Student: The target is a DUF1257 domain-containing protein from a Chloroflexota bacterium: MSHFTRVRTQFRDLDRMRTALVDLGYTVEEGAVRGYQGRQEKADIVVRTDTDFDIGFRREGESVIMVGDFWGLRINRSEFLQQVTQRYAYLTVSEQAAANGWQMTTEEVQEDGSIRLVMQRWA

The starting nanobody, numbered sequentially along its chain, is: EVQLVESGGGLVQAGGSLRLSCVASGIGSSLDDMAWYRQPPGNERDWVATIAAGVLVYADSVKGRFTVSRDNAKNTLYLQMNSLEPEDTATYYCWDNDRKIWGQGTLVTVSS

Modelled complex:
């Protein structure tokens, strides 16, 4: 049995995911995700942690999967995904808004999982 | 070929409700990384709401009154609009961020 867990995500844009992860303060690379006893899997995005275990994201078809040996990681998977997802959503809205001369100024996560954003026209 | 078709617009009195639909035609649509925008008469297109990676994000002016939902079996994104105000009068568009396409729009007119 592999120690790697693979979790299907709703992410679609790997470049935006890279930006989201960097914005949250993670070191991201390409290559192989390290796991238990030196096991490795290839990924398009590799998130380095303060351990010898990595978190990876890999496109498989239209889906992006998260790969990692979460038993050995010191990161809460649900909290990690929630933070990355919230930042990813912010970046999605920001990309369209910036093209139209708007800038987001406030971000709040609501009870229903939605994010409230405040925008202002930026000259 | 992928297309977005909005429907459900119409004339409604202030305080009323409407549900808009955006049907996404095309193979592989996830109804994600999509948005609703609106263009008031004589003005620029404004952002209303976004769904990205399953998370809903709303403009401050519509928060609490508008709700986005989706039905993947029907390839349809919805905008439920409650407590409508005359300033909500606009042509409403859906946007697919993956494909960078707009729908043709559906007109909502809110009378006082």
């Amino acid at each position: 049995m592999s120690h790697f867990t693979r979790v299907r995500t709703q992410f679609r844009d790997l470049d935006r995911m890279r930006t989201a992860l960097v914005d949250l303060g993670y070191t991201v690379e390409e290559g192989a995700v390290r796991g238990y006893q030196g096991r490795q899997e290839k990924a398009d995005i590799v998130v380095r942690t303060d351990t010898d275990f990595d978190i990876g994201f890999r496109r498989e078809g239209e889906s992006v999967i998260m790969v990692g040996d979460f038993w050995g990681l010191r990161i809460n998977r649900s909290e990690f995904l929630q933070q990355v997802t919230q930042r990813y959503a912010y970046l999605t809205v920001s990309e369209q808004a910036a093209a139209n001369g708007w800038q987001m100024t406030t971000e709040e996560v609501q009870e229903d999982g939605s994010i409230r954003l405040v925008m202002q026209r930026w000259a | 070929e992928v297309q977005l078709v909005e429907s459900g617009g119409g004339l409604v009195q202030a305080g009323g409700s409407l549900r808009l639909s955006c049907v996404a035609s095309g193979i592989g649509s996830s109804l994600d990384d999509m948005a609703w925008y609106r263009q008031p008469p004589g003005n620029e297109r404004d952002w209303v709401a976004t769904i990205a990676a399953g998370v809903l994000v709303y403009a401050d002016s519509v928060k609490g009154r508008f709700t986005v939902s989706r039905d993947n079996a029907k390839n349809t994104l919805y905008l439920q609009m409650n407590s409508l105000e005359p300033e909500d009068t606009a042509t409403y568009y859906c946007w697919d961020n993956d494909r960078k396409i707009w729908g043709q729009g559906t007109l909502v007119t809110v009378s006082s």

Tutor: All structures and outcomes here are computed, so each verdict is a prediction rather than a measurement.

Student: The first variant pairs A52R and L56E in CDR2. A52 rests against target A89 and T92, while L56 has no steady partner. Are these swaps beneficial for engaging the target?

Tutor: No, they are predicted to be inconsequential, so the start remains our reference. In a different pose, R52 keeps the same partners, and E56 makes a salt bridge to target R116 and backbone hydrogen bonds to I115 and L117. Extra contacts need not add up to a gain.

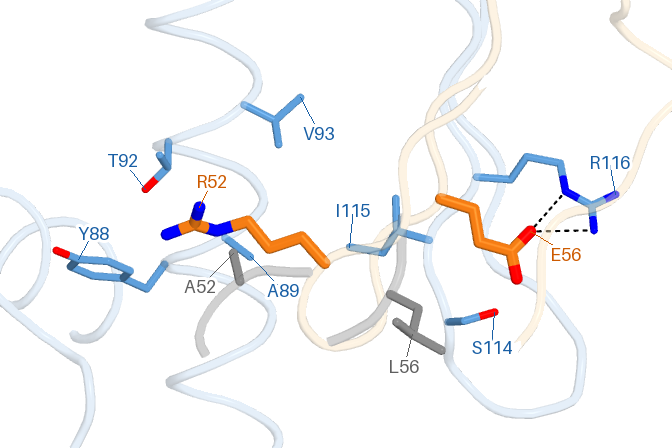
A52R and L56E near target A89, T92 and R116, with old side chains gray, new ones orange and target residues blue. The close-ups each come from a single predicted structure, whose polar contacts are dashed; the text follows the consensus of the predictions, so the two can differ.

Student: Next come D32N in CDR1 and T50F in CDR2. D32 grazes target Q10 and R12, and T50 lies against V93. Do they make a better binder?

Tutor: No, a worse one by prediction, with no reliable placement on the target. A phenyl ring may be too large against the helix bearing V93, but this pair cannot separate the two swaps.

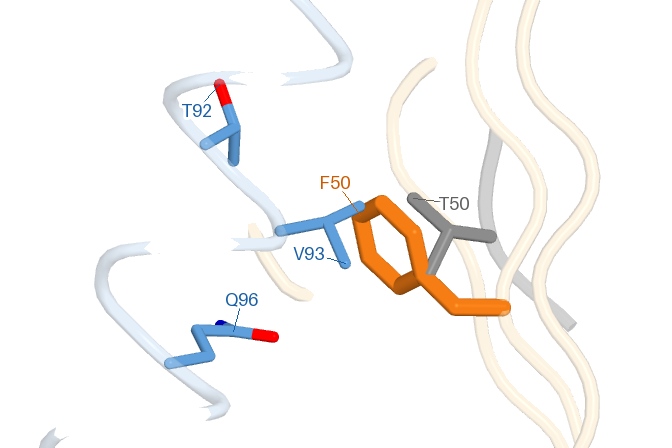
T50F beside target T92, V93 and Q96.

Student: G54 in CDR2 only brushes target Q10. How does G54V affect the thermodynamic favourability of binding?

Tutor: It goes down in the model. V54 meets target Q10, T85 and S114 and bonds to I115 backbone to backbone, but the pose shifts. Despite further new contacts along that strand, binder W47 and T50 leave target V93, and binder D33 loses its hydrogen bond to Y88. Glycine's small size or flexibility may let the loop sit properly.

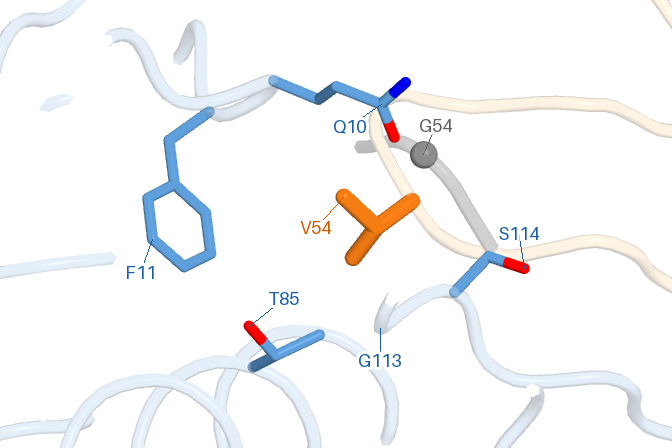
G54V near target Q10, T85 and S114, with the old binder laid onto the new pose.

Student: S30 in CDR1 hydrogen-bonds to target R12. Is S30D affinity-enhancing, affinity-reducing or neutral?

Tutor: Neutral, as predicted. D30 bonds to R12 through a backbone hydrogen bond. No salt bridge appears, which may be why the added charge earns nothing.

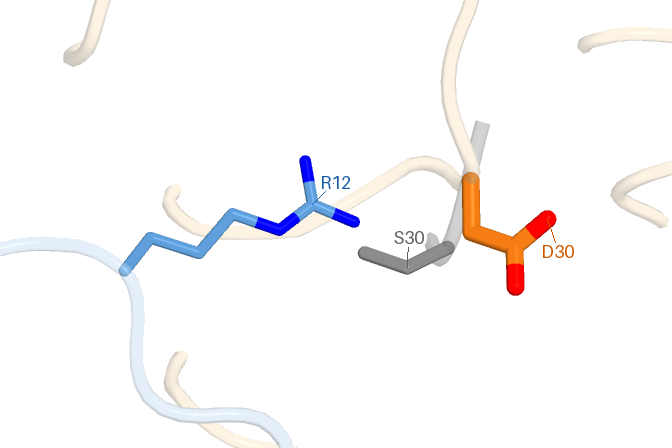
S30D beside target R12.

Student: D98 in CDR3 has a salt bridge with target R12. Which direction does binding move with D98G?

Tutor: Nowhere; the prediction stays flat. G98 has no lasting contact, and the binder's D33 bond to target Y88 and V57 contact with L117 also go. That salt bridge apparently contributes little overall.

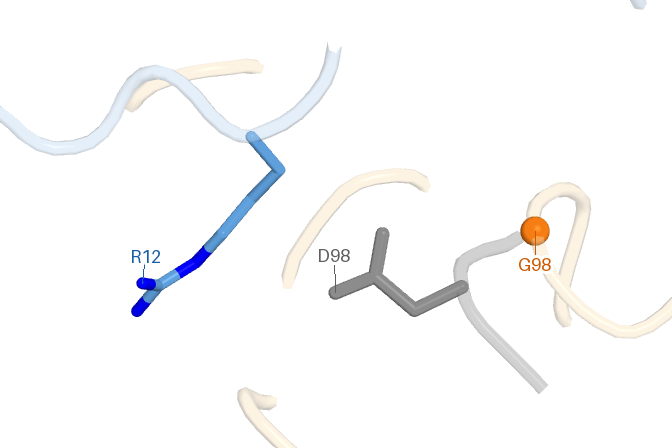
D98G beside target R12.

Student: V57 in CDR2 nestles against target V93 and L117. Does the V57I variant bind less or more avidly than the reference?

Tutor: About equally avidly, in the model. I57 touches target A89 instead, so the longer side chain seems just to trade one nonpolar contact for another.

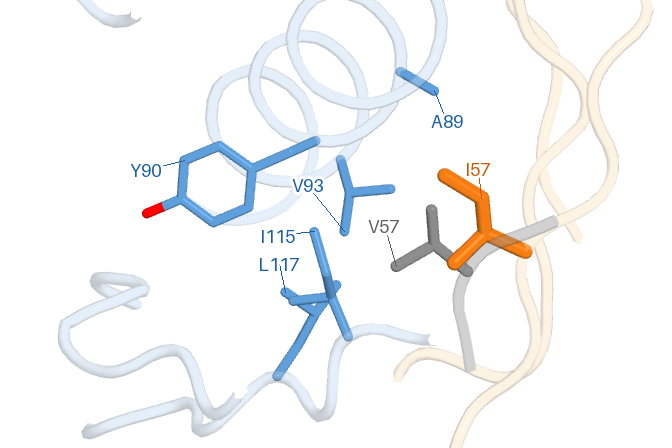
V57I among target A89, V93 and L117.

Student: A53 in CDR2 sits against target Q10, F11 and Y88. Can A53T be regarded as beneficial?

Tutor: No, it is predicted to be strongly detrimental, and the complex has no dependable pose. Alanine's methyl group probably fills the available space, leaving no room for a branched, more polar threonine.

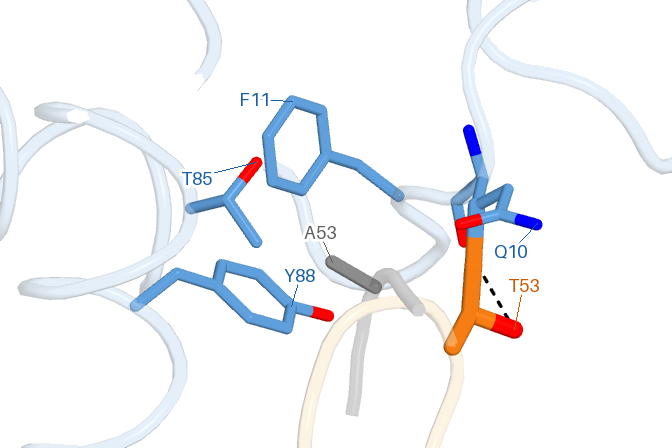
A53T among target Q10, F11, T85 and Y88.

Student: Back to D98 and its salt bridge with target R12. Does D98N make a better binder?

Tutor: Yes, it is predicted to, and it becomes the reference. N98 hydrogen-bonds to target R16, while binder D32 takes up the salt bridge with R12. Since glycine brought no gain, removing the charge seems insufficient; the amide's new bond probably matters.

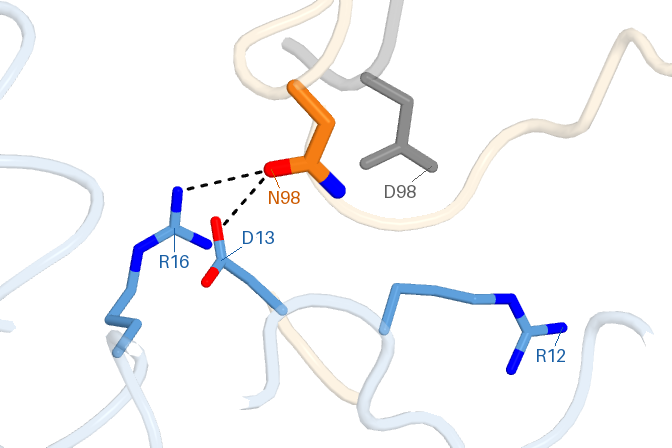
D98N near target R12, D13 and R16.

Student: In this reference, A52 touches target Y88, A89 and T92. What does A52V do to the favourability of binding?

Tutor: It is essentially unaffected in the prediction. V52 keeps all three partners, though binder D33 loses target Y88 and binder W95 loses Q96. As with arginine earlier, extra bulk here seems tolerated but unrewarded.

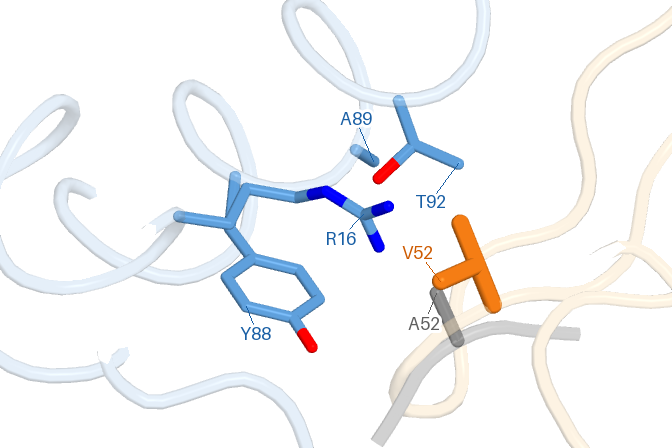
A52V against target Y88, A89 and T92.

Student: Now take A53Q with W95D. A53 contacts target Q10, F11 and Y88, and W95 in CDR3 leans on Q96. How would you classify this variant?

Tutor: Strongly affinity-reducing, by prediction, with no trustworthy pose. Glutamine may crowd the site, and aspartate replaces a broad aromatic surface with a charge. Either or both could be responsible.

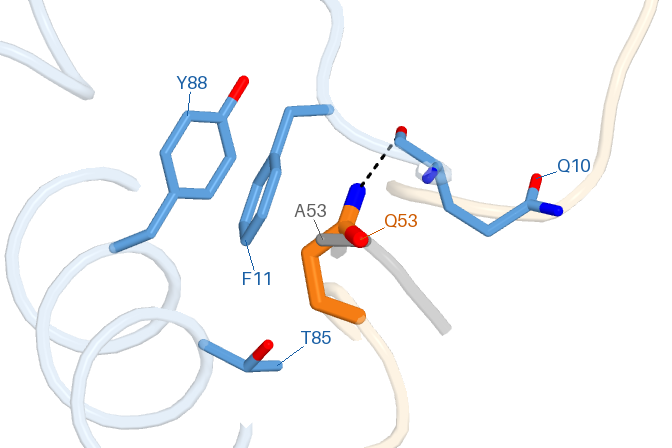
A53Q among target Q10, F11, T85 and Y88.

Student: From those same contacts, which way does binding move with A53L and W95L?

Tutor: Sharply downward in the model, again without a settled pose. Leucine is nonpolar, so size looks like the common problem across the swaps at 53. W95 never changes alone, so its own importance is uncertain.

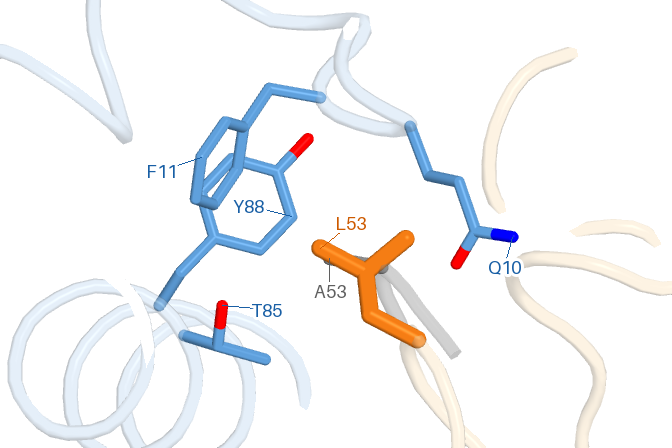
A53L among target Q10, F11, T85 and Y88.

Student: N97 in CDR3 hydrogen-bonds to target E95. Does the N97F variant bind less or more avidly?

Tutor: It is expected to bind about equally avidly. F97 lies against target T92 and Q96, and binder S30 gains a bond to E62. The new contacts may simply offset the lost hydrogen bond, and N97 stays.

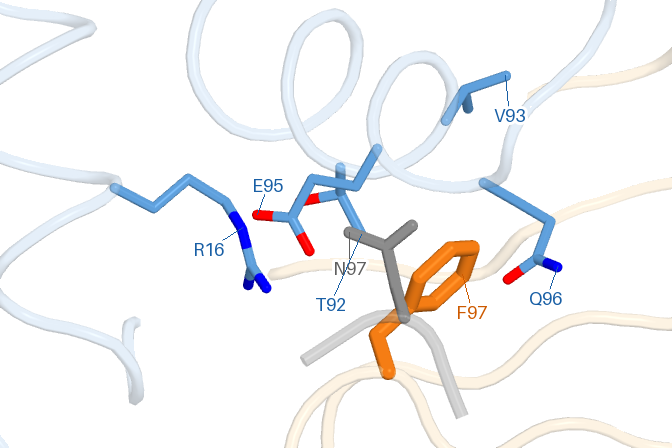
N97F near target T92, E95 and Q96.

Student: D32 now rests against target R12 and forms a salt bridge with it. Is D32N alone beneficial?

Tutor: Yes, it is predicted to be beneficial, and it joins D98N in the reference. N32 hydrogen-bonds to target Q10, including its backbone, probably helped by an amide's ability to donate as well as accept. Binder G28, S30 and Y37 gain bonds to target E62, R12 and N100, respectively. This casts suspicion on T50F in the earlier pair, although that variant lacked D98N.

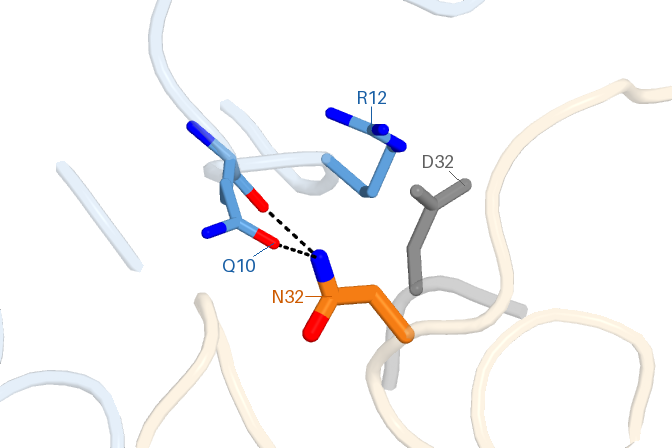
D32N beside target Q10 and R12.

Student: With N32 bonded to target Q10, does N32L make a better binder?

Tutor: No, a worse one in the prediction. L32 lies against target R12, but its side chain cannot hydrogen-bond, which plausibly explains the drop. Binder S30 switches from target R12 to E62, and binder G28 and Y37 lose contacts with E62 and N100.

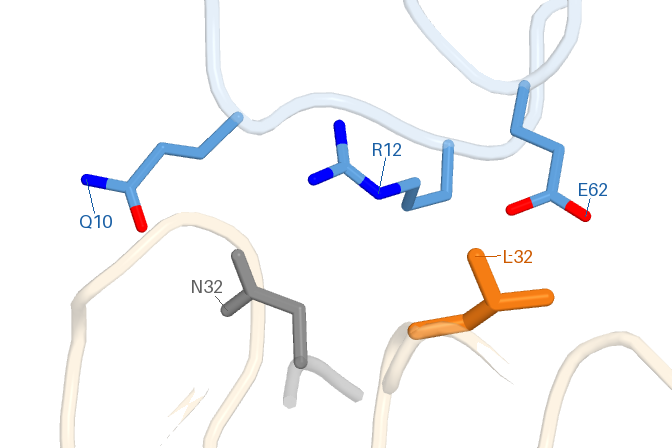
N32L near target Q10, R12 and E62.

Student: Consider V57A with Y58N in CDR2. V57 touches target V93 and L117, while Y58 only skims L117. How is the favourability of binding affected?

Tutor: It goes up in the model, and both swaps enter the reference. A57 keeps its partners, while N58 hydrogen-bonds to target R116 and pairs its backbone with L117 and M119. Smaller side chains may let the binder lie closer along that strand, though neither swap can be credited alone. Binder R45 and D46 also reach target N100. In CDR1, G28 and S30 lose their recent bonds, and N32 gives up a bond to target Q10 and settles against R12.

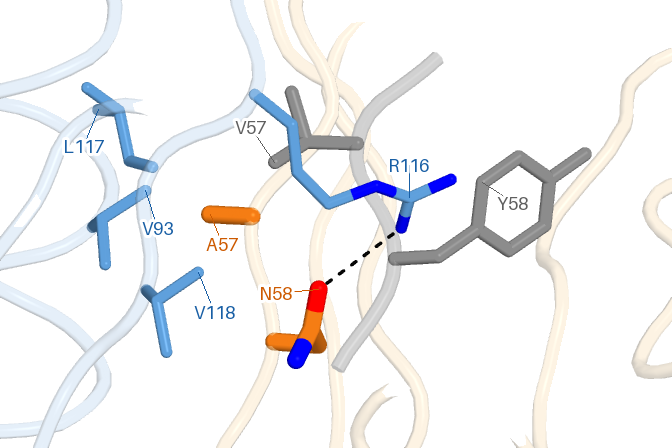
V57A and Y58N beside target V93, R116, L117 and V118.

Student: L56 now rests on target R116 and shares a backbone bond with L117. Is L56I enhancing, reducing or neutral?

Tutor: It is predicted to be affinity-reducing. I56 makes backbone bonds to target I115 and L117 but leaves R116, and the pose shifts. Binder G54 and V55 gain contacts, while N32 loses target R12 and D33 loses Y88. Branching next to the backbone may pull CDR1 off its partners by reseating the binder.

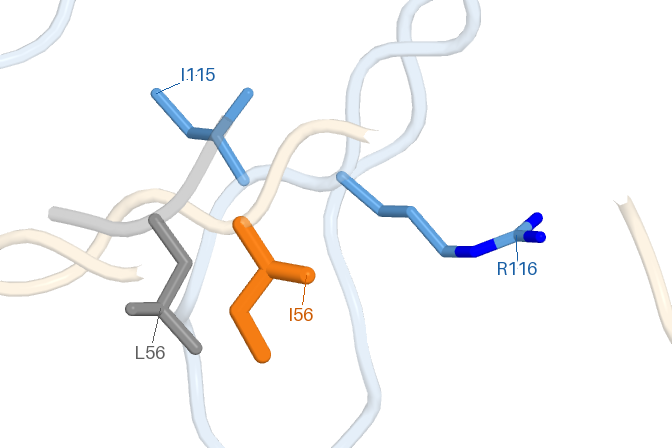
L56I beside target I115 and R116.

Student: Which design is best overall?

Tutor: The one carrying D32N, V57A, Y58N and D98N, which has a confidently modelled interface and is predicted to bind far better than the start: EVQLVESGGGLVQAGGSLRLSCVASGIGSSLNDMAWYRQPPGNERDWVATIAAGVLANADSVKGRFTVSRDNAKNTLYLQMNSLEPEDTATYYCWDNNRKIWGQGTLVTVSS

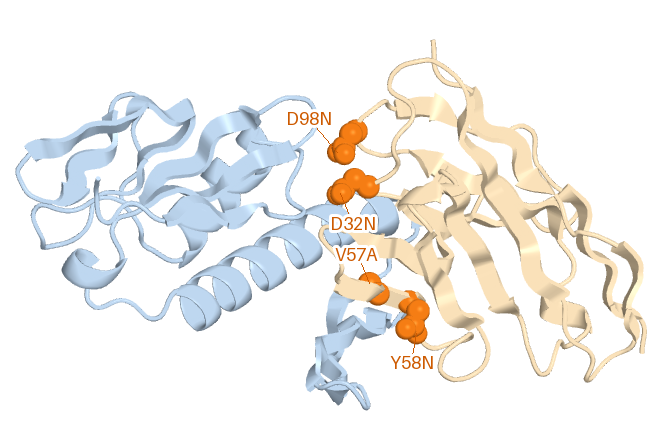
The whole final complex, with the target pale blue, the binder pale orange and side chains that differ from the start as orange spheres.

Student: So what does this target want from a binder?

Tutor: The predictions favor a close CDR2 fit, with alanine at 53 against target Q10, F11 and Y88, and glycine at 54. Along the target strand from R116 to M119, they favor backbone pairing, with leucine at 56 and the alanine and asparagine combination at 57 and 58.

On the target's helical face, binder D33 bonds to Y88, T50 and W95 meet Q96, and framework W47 covers V93 and its neighbours, though none of these binder residues is swapped alone. Near target Q10, R12 and R16, neutral amides at binder 32 and 98 are preferred to aspartates. The swaps tried at 30, 52 and 97 change little.

The predictions argue against larger side chains at 53, valine at 54, isoleucine at 56, leucine at 32 and probably phenylalanine at 50. They also caution against gaining strand contacts by shifting the binder away from target Y88.